Mutating a minibinder against ADP-ribosyl-(dinitrogen reductase) hydrolase, one step at a time

The target is ADP-ribosyl-(dinitrogen reductase) hydrolase from Enterobacteriaceae, possibly a single domain of it: MTIVISKEIEDKLTNKHKVTIKEVHESLANFKGNLLIDNREQHRTNPPTNWFIAETNQRRELKVCFMIIDGDIHIKTAFEPNELERKIYAKHGKKTA
The starting binder is a 75-residue minibinder: MHRLPLSELTPSLIIFHIKVMAQVGGPEAERAFRELVRYIAKNEYSPEDRRRLEEAMDAFGKRNGVSWKEVLAKQ

Every structure and every outcome here is computed, not measured, so real experiments could show different effects on binding.

The site on the target combines several surfaces. Its first strand, Thr2 to Ile5, offers a backbone edge. Nearby helices contribute Ile21, His25, Leu28 and Ala29, and a largely greasy patch is formed by Phe31, Leu35, Phe52, Phe66, Ile68 and Ile73. Met1 and the Asp70-Gly71 loop lie at the margins. In the starting model, the binder lays a short strand (His2 to Leu4) along the target's strand. Its first helix sits over the greasy patch, with Leu13, Phe16, His17, Val20 and Met21 all making contact, while its second helix reaches Met1 and the Asp70-Gly71 loop. Each mutant below is compared with the incumbent, the best design so far, and replaces it only if it is predicted to bind better.

The first mutant carries p.Leu13Arg, in the first helix. According to the structural model, this mutation strongly decreases binding to the target, so the incumbent stays. Leu13 rests on the target's Ile3, Leu28 and Ala29. Arg13 loses Leu28 and Ala29 and only grazes Ile3 and His25. A likely reason is that a charged side chain is poorly suited to a nonpolar pocket.

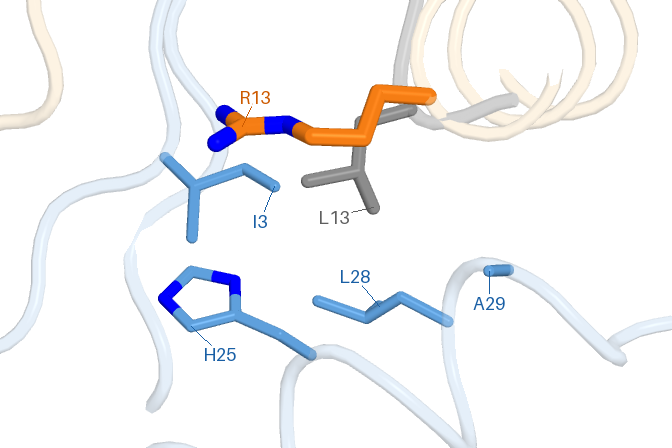
Close-up of p.Leu13Arg, with the old side chain in gray, the new one in orange, and the target's Ile3, His25, Leu28 and Ala29 in blue. The close-ups each come from a single predicted structure, whose polar contacts are dashed; the description keeps to bonds found in a majority of the models.

Next comes p.Gln23Tyr, near the end of the first helix. Binding to the target is what is assessed, and this mutant is predicted to bind about as strongly as the incumbent, which is kept. The Gln23 side chain hydrogen-bonds to the backbone of the target's Leu35 and also lies against that residue. Tyr23 gives up the hydrogen bond but touches both Leu35 and Ile37. The added aromatic contact may offset the lost polar one.

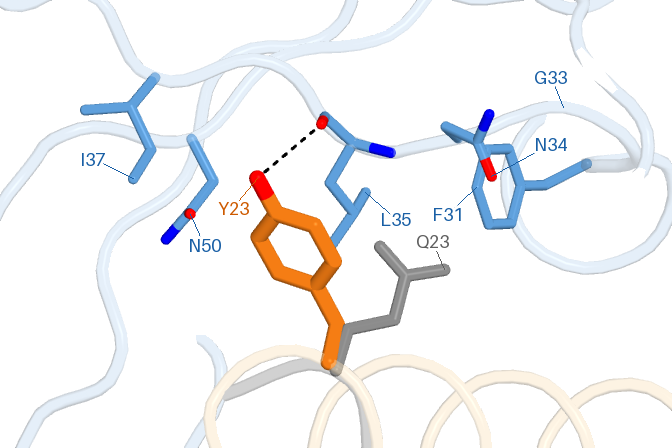
Close-up of p.Gln23Tyr beside the target's Asn34, Leu35 and Ile37.

The third mutant has p.Phe16Trp, in the middle of the first helix. The short version: likely worse binding, so the incumbent holds its place. Phe16 sits among the target's Leu28, Phe31, Phe52, Phe66 and Ile73, and Trp16 touches the same five residues. Its own contacts therefore don't explain the decline. Binder residue Val20 does lose its contact with Ile73, and the larger ring may be a tighter fit, but that is only a guess.

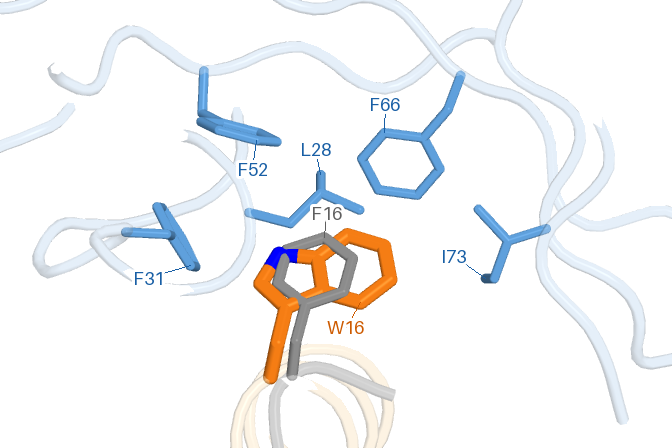
Close-up of p.Phe16Trp among the target's Leu28, Phe31, Phe52, Phe66 and Ile73.

With p.Glu35Ala the focus moves to the second helix. Seemingly, this mutant's predicted affinity for the target is about the same as the incumbent's, and nothing is carried forward. Glu35 leans on the target's Met1, while the shorter Ala35 has no lasting contact with the target. That contact was probably worth little, sitting as it does at the margin of the interface.

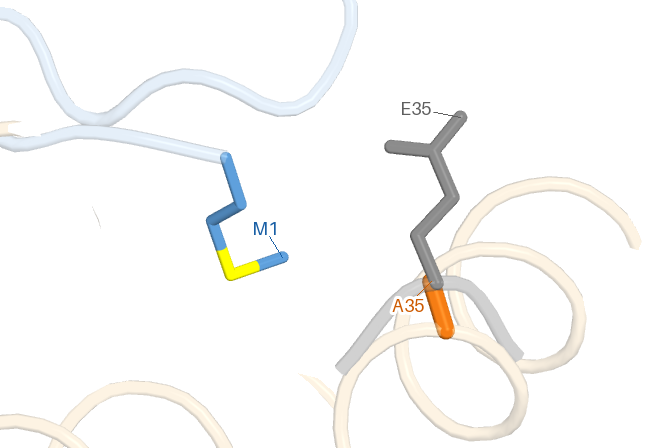
Close-up of p.Glu35Ala near the target's Met1.

The fifth mutant carries p.Leu9Met, in the loop between the binder's strand and its first helix. Affinity annotation: a large predicted improvement over the incumbent, so Met9 is carried forward. Leu9 makes only passing contact with the target's Ile3, whereas Met9 settles against both Thr2 and Ile3. Binder residue Leu4 also gains contact with Ile3, although His17, Val20 and Met21 each lose one. A longer, flexible nonpolar side chain plausibly covers this stretch of the target's strand better.

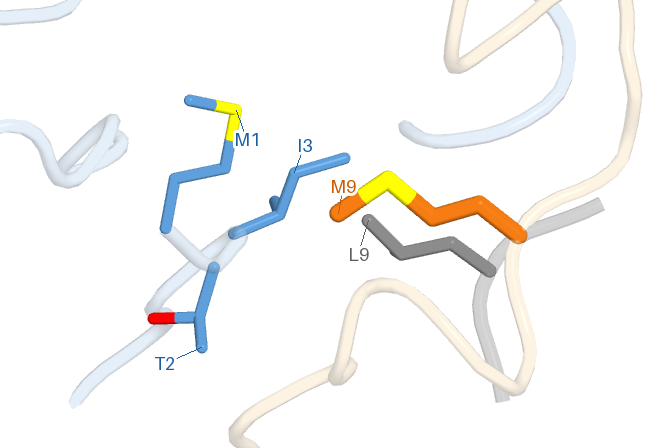
Close-up of p.Leu9Met beside the target's Met1, Thr2 and Ile3.

On this new incumbent, p.Arg3Lys changes a residue in the binder's strand. According to the structural model, it leaves binding to the target essentially unaffected, so Arg3 stays. Arg3 touches Thr2 and Val4, hydrogen-bonds to Thr2 and forms a salt bridge with the target's Asp72. Lys3 keeps only the contact with Val4. The positive charge remains, and the lost salt bridge seems to have contributed little to the prediction.

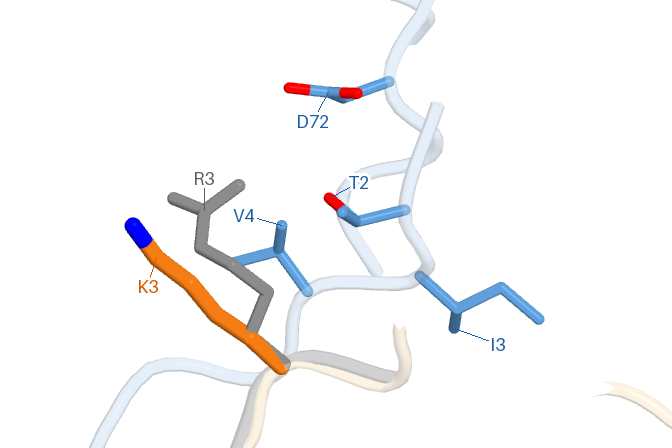
Close-up of p.Arg3Lys near the target's Thr2, Ile3, Val4 and Asp72.

The seventh mutant combines p.Glu28Met and p.Ala32Val, both in the second helix. When its binding is assessed, this mutant is predicted to bind more strongly than the incumbent, and both mutations are carried forward. In the incumbent's model, Glu28 has no lasting contact with the target and Ala32 only brushes Met1. Met28 now lies against Ile68 and Gly71, and Val32 against Met1. Larger nonpolar side chains probably suit these surfaces, but the two mutations arrive together, so neither can be given the credit.

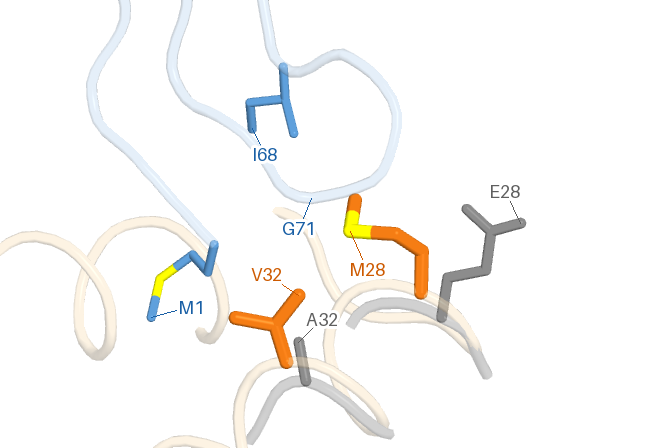
Close-up of p.Glu28Met and p.Ala32Val near the target's Met1, Ile68 and Gly71.

Another pair follows: p.Leu4Ile in the binder's strand and p.Gln23His in the first helix. The short version: likely worse binding, and the incumbent remains. Ile4 keeps the backbone pairing with the target's Ile3 and the contact with His25, but its side chain no longer rests on Ile3. His23 gives up the hydrogen bond to the backbone of Leu35, forms one to Asn34, and still touches both residues. Either change could be responsible for the decline.

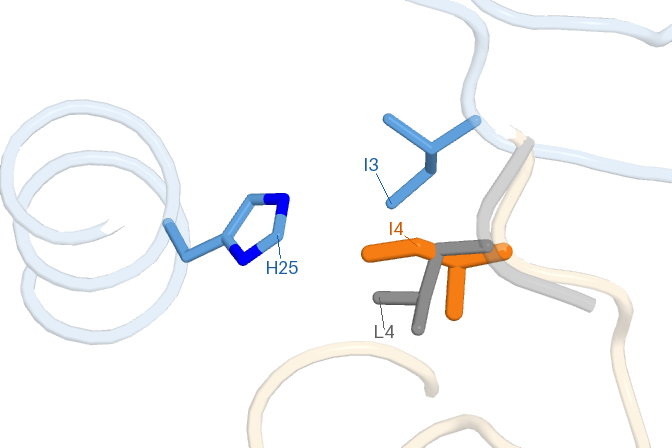
Close-up of p.Leu4Ile beside the target's Ile3 and His25.

The ninth mutant joins p.Leu6Met, in the loop after the binder's strand, with p.Leu36Tyr in the second helix. Seemingly, its predicted affinity for the target is lower than the incumbent's, so neither mutation is kept. Leu6 and Leu36 both rest on the target's Met1. Met6 hardly reaches it, while Tyr36 still does. Around them, His2 loses Ile21, Leu4 loses its side-chain contact with Ile3, and Met9 loses Thr2. These losses may matter, though the pair can't be separated.

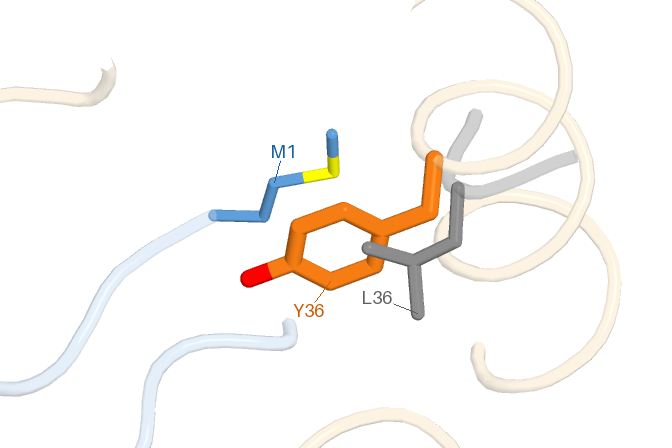
Close-up of p.Leu36Tyr near the target's Met1.

Next, p.Phe16Leu is paired with p.Val24Ile, both in the first helix. Affinity annotation: a large predicted decline from the incumbent, which stays in place. Phe16 touches Leu28, Phe31, Phe52, Phe66 and Ile73 on the target, but Leu16 reaches only Leu28 and Phe31. Val24 barely meets Ile68, and Ile24 makes firmer contact with it. The smaller, non-aromatic residue at position 16 probably leaves part of the greasy patch uncovered, although this mutant alone can't assign the blame.

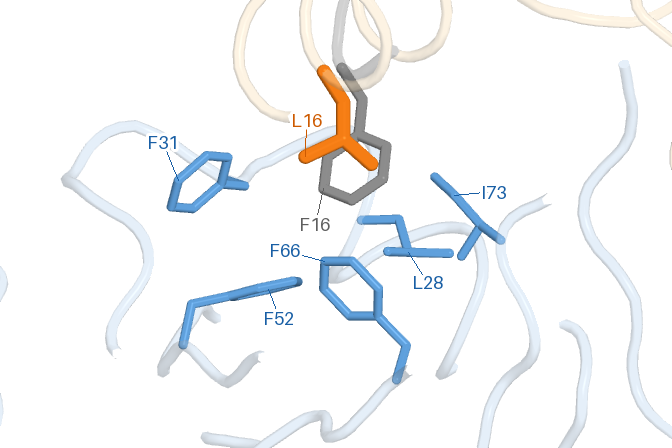
Close-up of p.Phe16Leu among the target's Leu28, Phe31, Phe52, Phe66 and Ile73.

The eleventh mutant has p.Leu36Ile alone, in the second helix. According to the structural model, it leaves binding to the target roughly unaffected, and Leu36 is retained. Both Leu36 and Ile36 rest on the target's Met1, and binder residue Met9 picks up a contact with Met1 as well. The two side chains are similar in size and equally nonpolar, so a small effect is unsurprising.

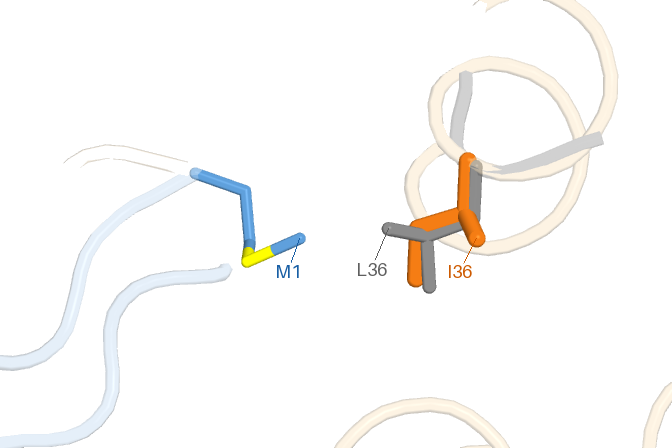
Close-up of p.Leu36Ile near the target's Met1.

p.Arg3Lys now returns, this time on the incumbent that carries Met9, Met28 and Val32. In the binding assessment, the mutant is predicted to bind about as strongly as the incumbent, so Arg3 stays again. In this model Arg3 simply lies against the target's Val4, and Lys3 only grazes Ile3 and Val4. Both side chains are long and positively charged, and the interface seems to ask little more of this position.

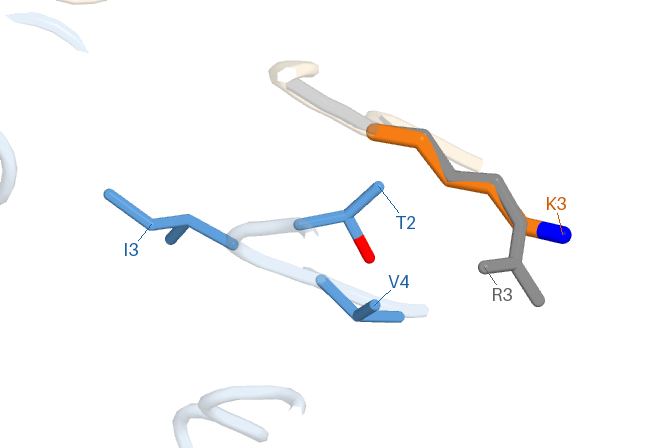
Close-up of p.Arg3Lys near the target's Thr2, Ile3 and Val4.

The thirteenth mutant carries p.Val20Glu, in the first helix. The short version: likely much worse binding, so Val20 remains. Val20 sits against the target's Leu35, Phe66 and Ile68. Glu20 still touches Leu35 and Phe66 but loses Ile68, and neighboring Lys19 loses its contact with Phe31. A negative charge placed against nonpolar side chains is the likely problem.

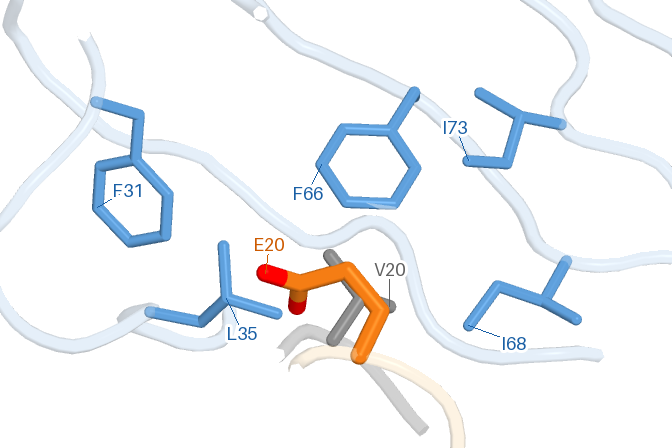
Close-up of p.Val20Glu among the target's Phe31, Leu35, Phe66, Ile68 and Ile73.

Another double mutant pairs p.Leu4Gln, in the binder's strand, with p.Met28Ile, in the second helix. Seemingly, its predicted affinity for the target is far lower than the incumbent's, and both original residues stay. Gln4 keeps the backbone pairing with Ile3 and gains a hydrogen bond to His25, but its side chain no longer covers Ile3 or rests against His25. Ile28 barely touches Asp70 and Gly71, whereas Met28 lies on Ile68 and Gly71. Both positions lose nonpolar contact, and their shares of the decline are unknown.

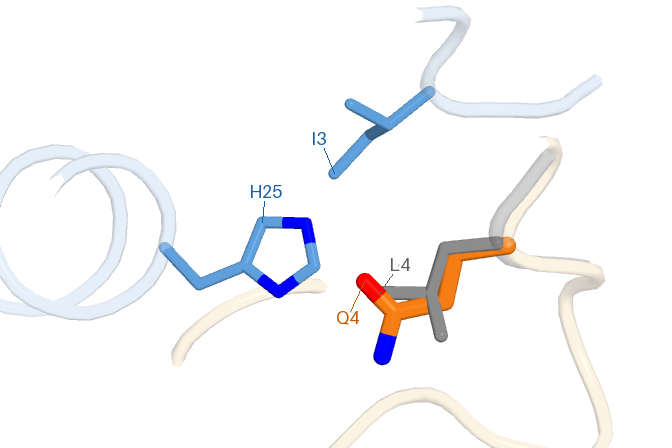
Close-up of p.Leu4Gln beside the target's Ile3 and His25.

p.Val24Ile now gets a test of its own, late in the first helix. Affinity annotation: no clear predicted departure from the incumbent, so Val24 stays. Ile24 makes firmer contact with the target's Ile68 than Val24 does, yet this adds nothing noticeable. The result also sheds light on the earlier pair: since p.Val24Ile is roughly neutral by itself, p.Phe16Leu probably accounts for most of that large decline.

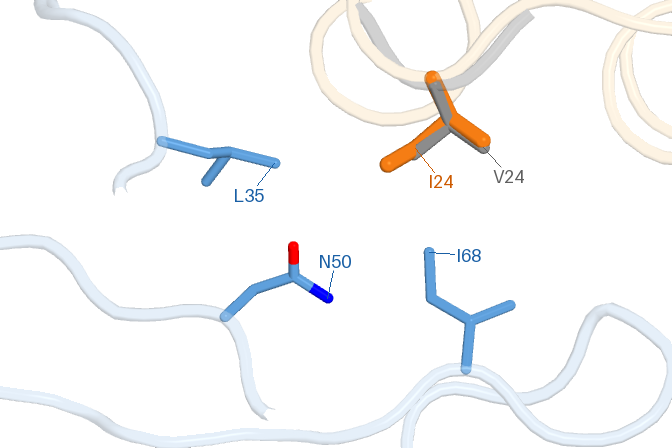
Close-up of p.Val24Ile near the target's Leu35, Asn50 and Ile68.

The sixteenth mutant revisits position 13 with p.Leu13Tyr. According to the structural model, it strongly decreases binding to the target, and Leu13 is kept. Tyr13 holds on to Ile3, and gains contact with His25 and a hydrogen bond to it, but loses Leu28 and Ala29. Arg13 lost the same two residues. The new polar contact evidently doesn't make up for the change, perhaps because a bulkier side chain fits poorly where Leu13 sits.

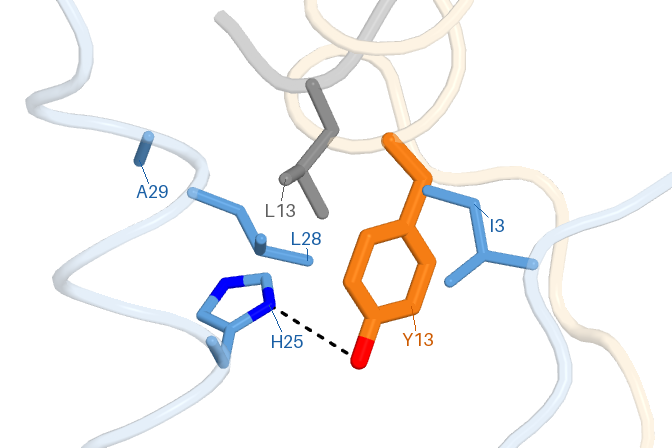
Close-up of p.Leu13Tyr beside the target's Ile3, His25, Leu28 and Ala29.

With p.Lys19Arg, the mutation falls in the first helix beside the greasy patch. In the binding assessment, this mutant is predicted to bind about as strongly as the incumbent, which is left unchanged. Lys19 lies against the target's Phe31, while the Arg19 side chain hydrogen-bonds to the backbone of that same residue. One modest contact replaces another, and the positive charge is preserved.

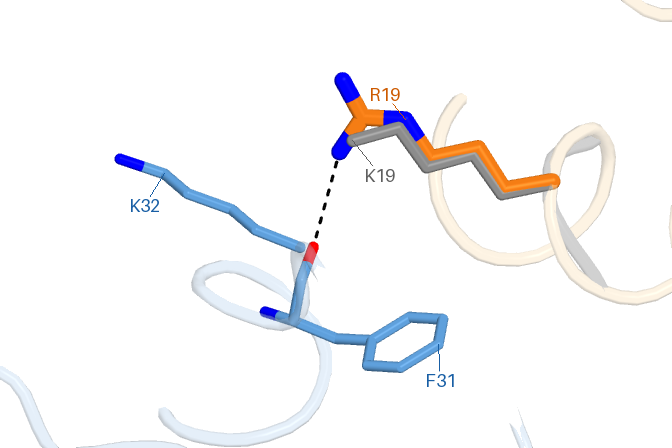
Close-up of p.Lys19Arg near the target's Phe31 and Lys32.

The overall best design is therefore the starting binder with p.Leu9Met, p.Glu28Met and p.Ala32Val, and it is predicted to bind far better than the start: MHRLPLSEMTPSLIIFHIKVMAQVGGPMAERVFRELVRYIAKNEYSPEDRRRLEEAMDAFGKRNGVSWKEVLAKQ

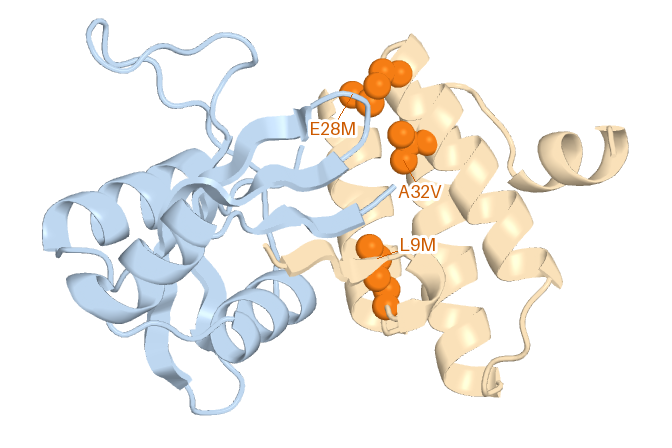
The whole final complex, with the target in pale blue, the binder in pale orange, and the side chains that differ from the start as orange spheres.

What does this target want from a binder? The predictions favor a first helix that presents a nonpolar face. Position 13 should stay leucine, near Ile3, Leu28 and Ala29, since both arginine and tyrosine are predicted to be much worse there. Position 16 favors phenylalanine among Leu28, Phe31, Phe52, Phe66 and Ile73: tryptophan is predicted to be worse, and leucine probably much worse. Position 20 favors a nonpolar residue such as valine, and a negative charge there is best avoided.

Around that core, methionine at position 9 is the clearest gain, covering Thr2 and Ile3. Methionine at 28 and valine at 32 are favored as a pair, adding nonpolar contact with Ile68, Gly71 and Met1, though their separate contributions are unknown. Leucine at position 4 looks worth keeping, but both of its replacements were tested alongside other mutations, so that advice is tentative. The same caution applies to leucine at position 6.

Other positions are more forgiving. Lysine can replace arginine at 3, arginine can replace lysine at 19, and isoleucine is tolerated at 24 and 36, all with little predicted change. Glutamine at 23 and glutamate at 35 also appeared replaceable, by tyrosine and alanine respectively, when tested in the starting design. The broader lesson is that a new hydrogen bond or an extra contact is no guarantee of a better prediction. What the predictions favor most is keeping well-fitted nonpolar side chains over the greasy patch, and filling thinly covered spots at its edges with more of the same.